Q: The target is a lipoprotein, or possibly one domain of it: MTPHRSRCALGFGVVAIALAACGTPSPDLFVVERTGAVPGAKLDLRVQDGGEVTCNGKSAGMMSSDQLITARELIRELSGGKVDRQNDQTSDSGPLDRDLVLPPGPRSILRFELRAEEGTIAFSDSSAKQPEGFFKVTRLVRDLAKSVCKLPR

The starting binder is a nanobody: QVQLVESGGGLVQAGGSLRLSCTASGRTSDIGTVAWFRQAPGKERDRVSAISWRWGDTWYHDSVKGRFTISRDNAKNTVYLQMNSLKPEDTAVYYCAARLKFYGGEPPLYYYWGQGTQVTVSS

This is the structural model for those sequences.
């Protein structure tokens, strides 16, 4: 096997210009795996903290500022608190903290798994007793798939 | 690669206040969230409060909401837990813990822990 050359700092002759670029990649706000029986259901969606979106392994560019705000507020809601909170909701563990998994309901078409720093949730479009945040996941994923990924669904 | 050191514990009368500090060192830019946990004798370790390192979002357990405040000073790599209106039920060893930023895959666990600081609230 041929050893790989490091792309980090090369030597002191170029110290002022050749600062090493071995930095940590940008963290993810969340990732979603969507599956289902209909054409186009499969989606691996990666949303980075800064709003960059990757769709099925391909960079797709930036979400809008409004979409990023929506995404951040949604992750906070799923983590047991409301955005801008002084009161009760920030004290509960959210569905992410509990790794909440809901079984599919009748006539399920799409299944979602969302992973974030706080934990994992899974549910289907037809799951019973969905927290409101789960419907928001479904809508946000559809919106990003269409507007950023340029996919039909 | 992250080290956490707690301080500020001690003995206090019911109704009193204490301020805990958790100072992080090492690869602190990798931290996603810092949390305070507590463990009373014979009980499980419970998360009391948490703060997002990057965003500053906070979380509180119901039993401490309105009495405890978590905050951070990024310049000092320090997280504080201001504990007011303390009750005997708050008596425990308090631990600072950190988990790393999320990069897809498995959600990170609280892997880095301090040694703990005793808080004792007398009647």
């Amino acid at each position: 096997m041929t050893p790989h050359r490091s792309r980090c700092a090369l030597g002191f002759g170029v110290v002022a210009i050749a600062l090493a670029a071995c930095g940590t990649p940008s963290p993810d706000l969340f990732v979603v795996e969507r599956t289902g029986a209909v054409p186009g259901a499969k989606l691996d969606l990666r949303v980075q903290d800064g709003g960059e979106v990757t769709c099925n392994g391909k960079s797709a560019g930036m979400m809008s500022s409004d979409q990023l705000i929506t995404a951040r507020e949604l992750i906070r809601e799923l983590s047991g608190g409301k955005v801008d909170r002084q009161n009760d909701q920030t004290s509960d563990s959210g569905p992410l903290d509990r790794d909440l998994v809901l079984p599919p309901g009748p006539r399920s078409i799409l299944r979602f798994e969302l992973r974030a720093e706080e934990g994992t949730i899974a549910f289907s479009d037809s799951s019973a007793k969905q927290p409101e945040g789960f419907f928001k996941v479904t809508r946000l994923v559809r919106d990003l798939a269409k507007s950023v990924c340029k996919l039909p669904r | 690669q992250v080290q956490l050191v707690e301080s500020g514990g001690g003995l206090v009368q019911a109704g009193g206040s204490l301020r805990l500090s958790c100072t992080a060192s090492g690869r602190t830019s990798d931290i996603g969230t810092v949390a305070w946990f507590r463990q009373a004798p014979g009980k499980e370790r419970d998360r009391v409060s948490a703060i997002s390192w990057r965003w500053g979002d906070t979380w509180y357990h119901d039993s401490v909401k309105g009495r405890f405040t978590i905050s951070r000073d990024n310049a000092k790599n320090t997280v504080y837990l201001q504990m007011n209106s303390l009750k005997p039920e708050d008596t425990a060893v308090y631990y600072c813990a950190a988990r790393l930023k999320f990069y897809g895959g498995e959600p990170p666990l609280y892997y880095y822990w301090g040694q703990g600081t005793q808080v004792t609230v007398s009647s």

Where does it sit?

A: All structures and effects on binding here come from a model, with nothing measured. Numbering is sequential along each chain, not an antibody scheme. The binder's CDR3 loop lies against target residues T24 to F30 and R115 to G119, which include the acidic D28, E117 and E118. CDR1 also reaches target E117, while CDR2 meets target D49 and a helix bearing R72 and R76. Each design is compared with its parent, the best binder so far.

Q: What does F102Y/P108L do to the binder?

A: In CDR3, F102 pairs backbones with target D28 and rests against D28, F30 and R115 to E117; P108 touches target E117. Predicted affinity is far lower. No reliable pose emerges, so neither replacement can be singled out.

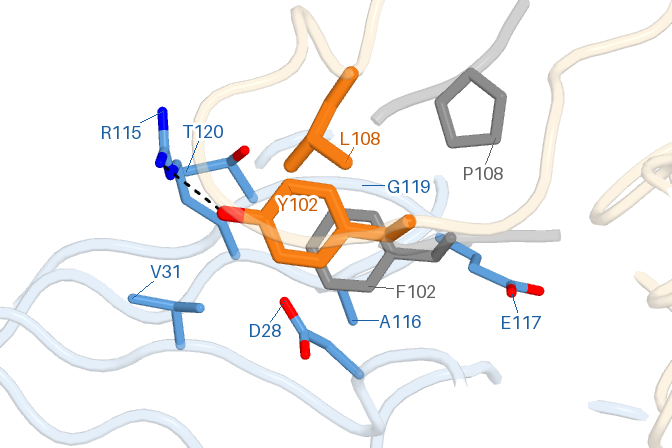
F102Y/P108L near target D28, R115 and E117, with old side chains gray, new ones orange and target residues blue. The close-ups each come from a single predicted structure, whose polar contacts are dashed; a bond that most other predictions lack is treated as absent in the text.

Q: And W55F/F102M?

A: This changes F102 along with CDR2's W55, which lies against target D49 and R72. The pair is computed to be unfavorable. The pose shifts: F55 only grazes the target helix, and M102 keeps its backbone bond but leaves target E117. Thinner packing may be the cost.

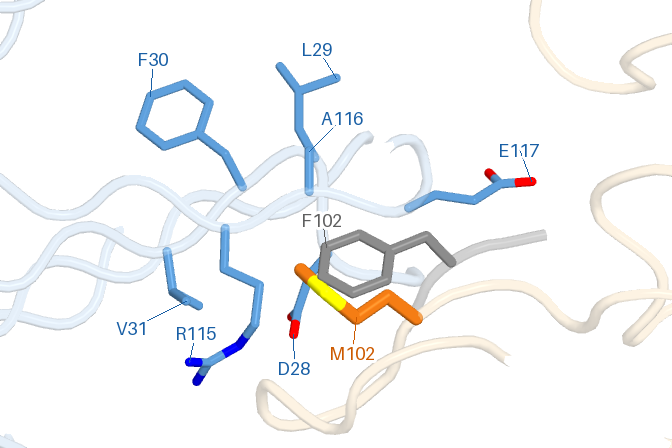
F102M beside target D28, F30 and R115.

Q: What about W55D/F102N?

A: The same two aromatic contacts become small and polar, which is strongly disfavored by the calculation. The binder cannot be placed with confidence, plausibly because too much nonpolar surface is gone.

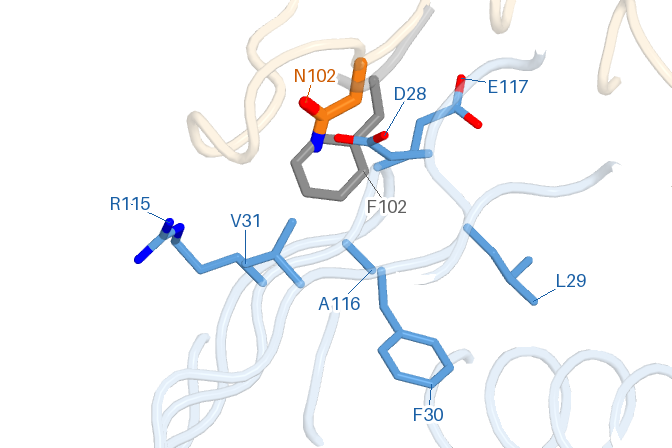
F102N beside target D28, F30 and R115.

Q: How does R99Y/P107Y fare?

A: In CDR3, R99 forms salt bridges with target E117 and E118, and P107 touches target G119. The design is far inferior by the score. Its pose is uncertain; lost charge pairing or added bulk could be responsible.

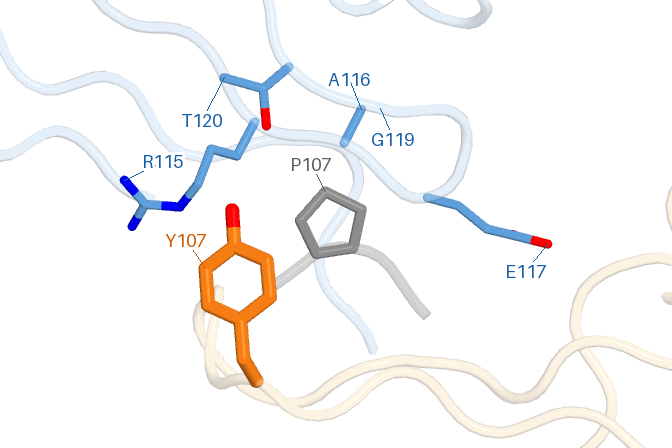
P107Y overlaid on the parent's pose, near target A116 and G119.

Q: And W55F/F102M/Y103R/P107R?

A: Besides the W55, F102 and P107 contacts, this alters Y103, which lies along target T24, S26 and P27 and hydrogen-bonds to the P25 backbone. Predicted affinity is higher, and this becomes the parent.

In a shifted pose, F55 packs against target I75 and R76, and M102 reaches target V31. R103 keeps the bond to target P25, while R107 bonds to the target's A116 backbone. Binder R54 gains bonds to the target backbone at D28 and L29, though R99 loses its salt bridge to target E117. Since W55F/F102M alone is unfavorable, one or both arginines seem to make the difference, perhaps by offering hydrogen bonds and positive charge near an acidic surface.

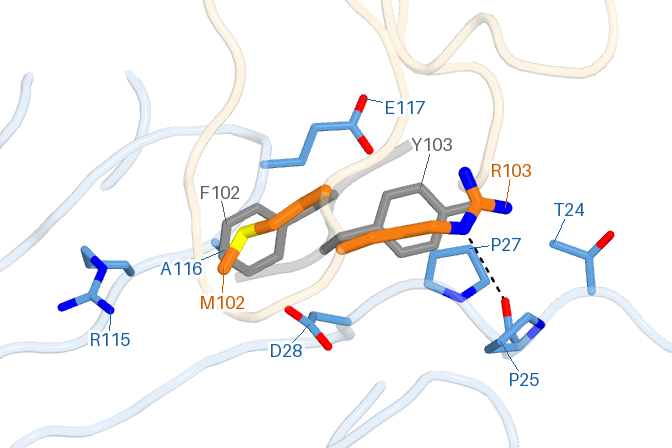
F102M/Y103R among target P25, P27, D28 and R115.

Q: From that parent, what does T33S/F55Y do?

A: T33 in CDR1 bonds to target E117 through both backbone and side chain, and F55 rests on the target helix. The pair is disfavored by the calculation. S33 keeps only the backbone bond, Y55 loses target I75, and binder R54 loses its bond to target L29. Either replacement could loosen the fit.

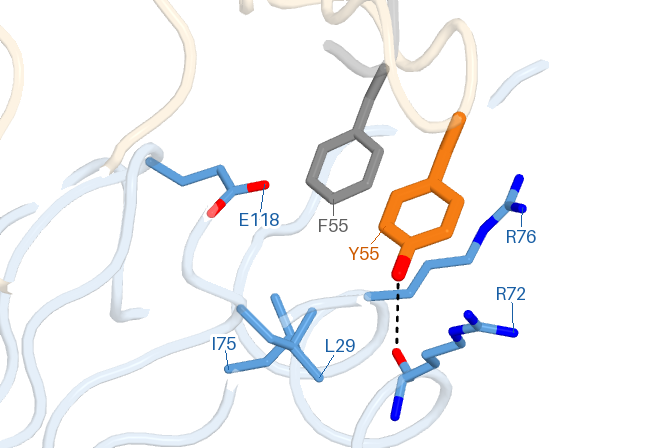
F55Y beside target R72, I75 and R76.

Q: What of F55D/R99I/G104S/G105M?

A: F55 covers target I75, R99 now bonds to the target's E117 backbone, and both CDR3 glycines bond to target D28, G105 also to target R115. Predicted affinity is much lower. There is no dependable pose, though side chains might crowd the glycines' close approach.

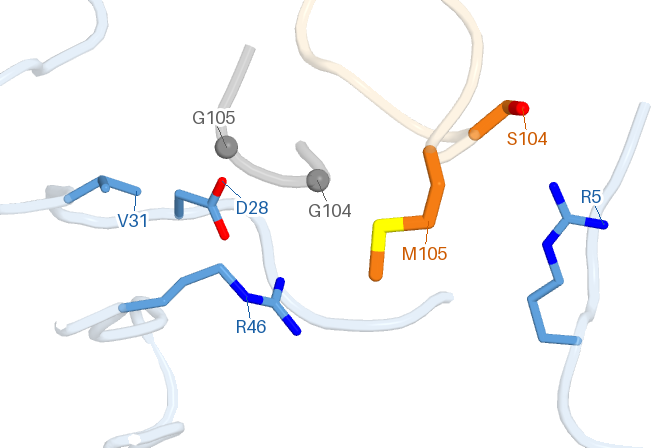
G104S/G105M overlaid on the parent's pose, near target D28, V31 and R46.

Q: And T33S/R103F/G105N/R107Y?

A: The old residues bond to target E117, P25, D28 and A116, respectively. This is computed to be highly unfavorable. The model settles on no arrangement, leaving the cause open.

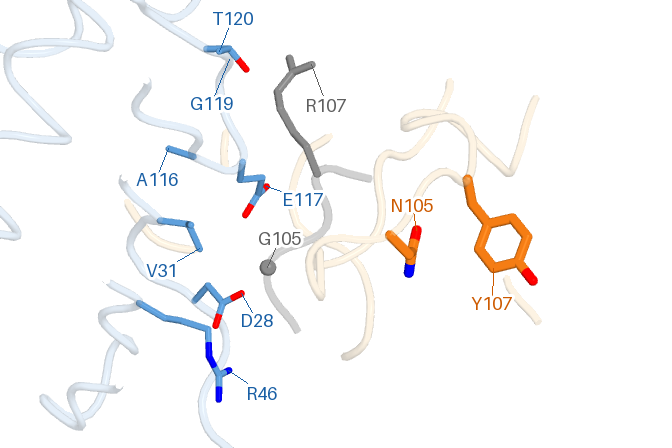
G105N/R107Y overlaid on the parent's pose, near target D28, A116 and G119.

Q: What happens with F55L/T58H/M102R/G105W?

A: F55 meets the target helix, M102 and G105 both contact target D28 and R115, and T58 in CDR2 has no steady partner. By the score, the design is far inferior. No clear pose results; an arginine beside target R115 and a tryptophan replacing glycine are both suspects.

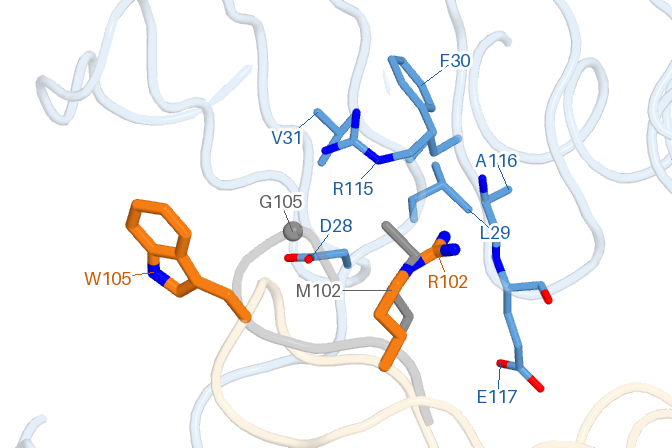
M102R/G105W overlaid on the parent's pose, near target D28, V31 and R115.

Q: And G32V/R54V?

A: G32 in CDR1 brushes target E117. R54 in CDR2 forms salt bridges with target D49 and E118, besides bonding to the target backbone. The calculation strongly disfavors the pair. The pose is unresolved, but valine's side chain could make none of those polar links.

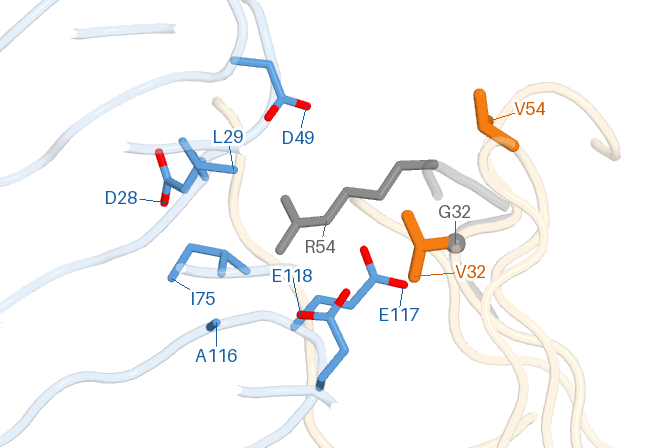
G32V/R54V overlaid on the parent's pose, near target D49, E117 and E118.

Q: How about T33I/R54M/F55V/G104K?

A: These positions engage target E117, D49, I75 and D28, respectively. Predicted affinity is far lower. With several contacts altered and no trustworthy pose, the loss cannot be assigned to one replacement.

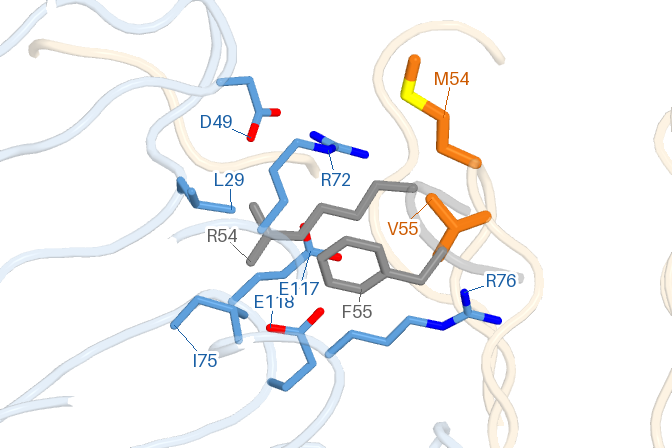
R54M/F55V overlaid on the parent's pose, near target L29, D49 and I75.

Q: And G32D/T58S?

A: G32 scarcely reaches target E117, and T58 has no lasting contact. The pair is computed to be very unfavorable. Placement is uncertain, though repulsion between the new aspartate and target E117 is plausible.

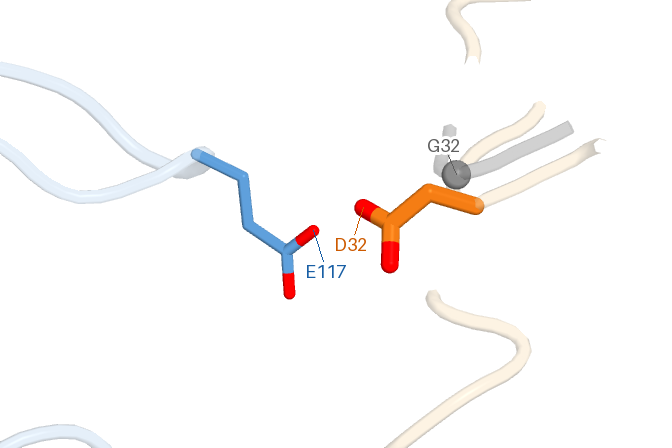
G32D beside target E117.

Q: What does R103I/G104L do?

A: R103 bonds to target P25 and leans on P27, while G104's backbone bonds to target D28. The design is inferior by the score. Both new side chains touch target P25 and the D28 bond survives, but the P25 bond and P27 contact go. Nonpolar contact apparently does not make up for them.

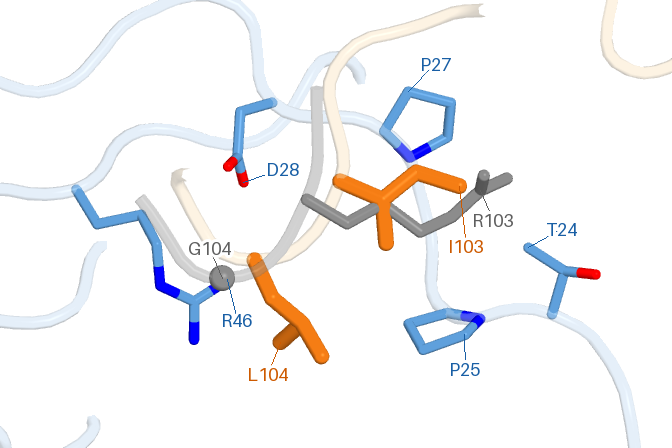
R103I/G104L near target P25, P27 and D28.

Q: And T33R/S52F/K101I/G104E?

A: T33 bonds to target E117, S52 in CDR2 skims target E118, K101 lies on target P27, and G104 bonds to target D28. This is heavily disfavored by the calculation. No firm pose appears; a glutamate near target D28 is one possible cause.

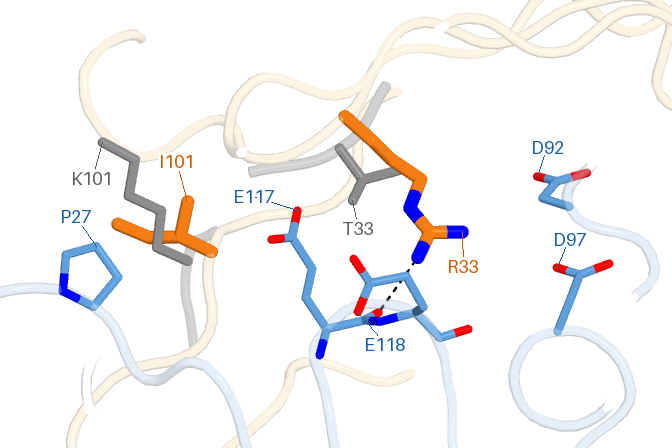
T33R/K101I near target P27, E117 and E118.

Q: What about T33N/R103I?

A: The old residues hydrogen-bond to target E117 and P25. Predicted affinity is much lower. N33 hardly reaches target E117, I103 touches target P25 and P27 without bonding, and binder R107 stops packing against target A116. The milder loss with R103I/G104L hints that asparagine fits poorly, without isolating it.

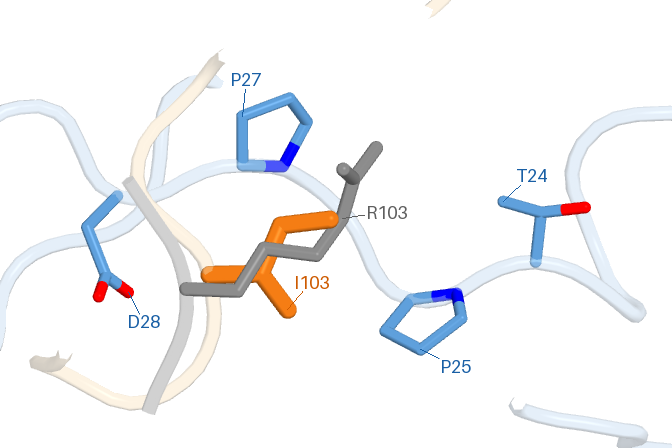
R103I beside target P25 and P27.

Q: And W59D/R99Q/R103N/R107W?

A: W59 in CDR2 contacts target S93 and D97, and the arginines bond to the target backbone at E117, P25 and A116. The result is far inferior by the score. It lacks a convincing pose, perhaps because removing positive charges and adding a negative one suits this acidic site badly.

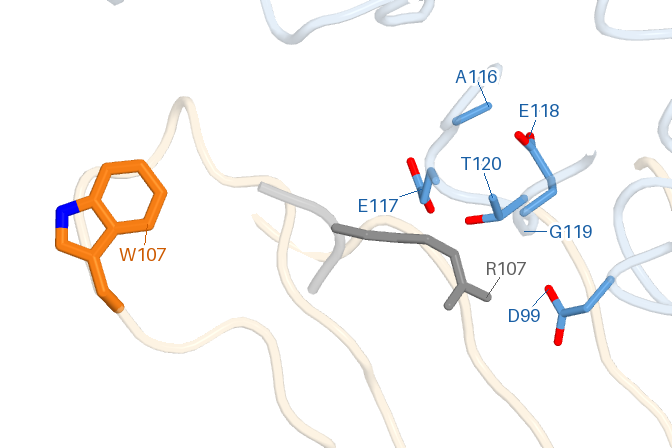
R107W overlaid on the parent's pose, near target A116, E117 and G119.

Q: How does S52Q/F55D fare?

A: S52 lightly touches target E118, and F55 covers target I75 and R76. The pair is computed to be strongly unfavorable. Q52 gains a bond to target E118, but D55 only grazes target R76, and binder R54 loses its bonds to target D28, L29 and D49. The ring may help hold CDR2 in place, a job an acid seems not to do even beside arginines.

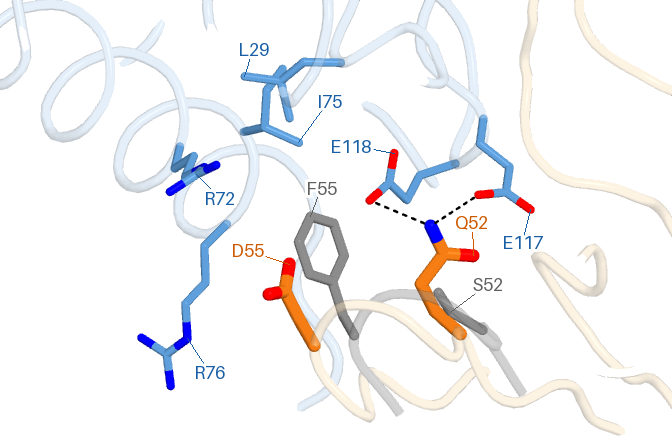
S52Q/F55D near target I75, R76 and E118.

Q: And T33I/W53L?

A: T33 hydrogen-bonds to target E117, while W53 in CDR2 has no steady target contact. Predicted affinity is higher, and both replacements are carried forward. I33 trades the hydrogen bonds for packing against target E117 and E118. Binder F55 adds target R72 and W59 bonds to the target's S79 backbone, though some packing by W59 and R107 is lost. Isoleucine branches near the backbone like threonine, so shape may matter more than the hydroxyl, but W53L could also contribute indirectly.

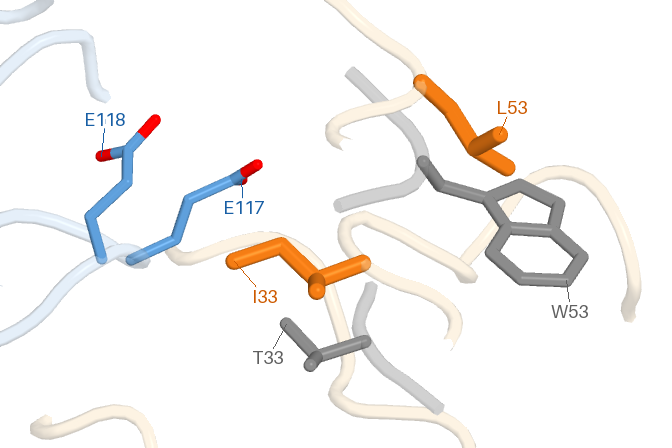
T33I/W53L with target E117 and E118.

Q: Which design is best overall?

A: The one carrying T33I/W53L/W55F/F102M/Y103R/P107R, whose predicted affinity is far higher than the start's and whose interface is modelled confidently: QVQLVESGGGLVQAGGSLRLSCTASGRTSDIGIVAWFRQAPGKERDRVSAISLRFGDTWYHDSVKGRFTISRDNAKNTVYLQMNSLKPEDTAVYYCAARLKMRGGERPLYYYWGQGTQVTVSS

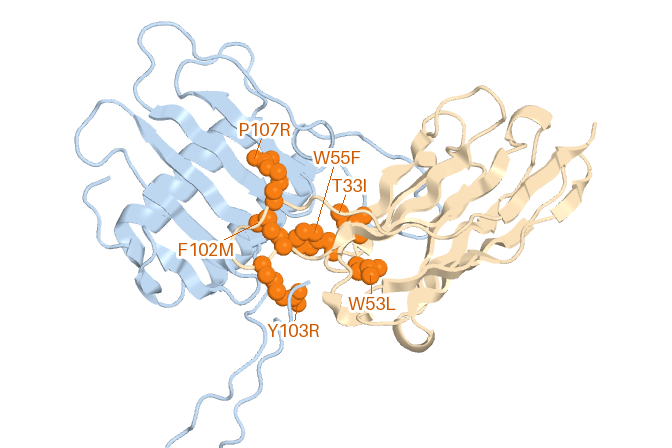
The final complex, with the target pale blue, the binder pale orange and side chains that differ from the start as orange spheres.

Q: What does this target want from a binder?

A: The predictions favor a CDR3 whose backbone bonds to target D28, through M102, G104 and G105, with methionine's flexible, nonpolar side chain against target F30, V31 and R115 to E117. They favor keeping binder R54 among target D49, E117 and E118, along with arginines at 99, 103 and 107. Phenylalanine at 55 suits the target helix in this background, W59 meets target S79, and a branched residue at 33, isoleucine in the best design, fits against the target's glutamates.

They disfavor designs with acids at binder positions 32, 55, 59 or 104, side chains on those CDR3 glycines, or those arginines removed. Because replacements always come in groups, each preference is an inference, and one that fails in one combination can be favored in another.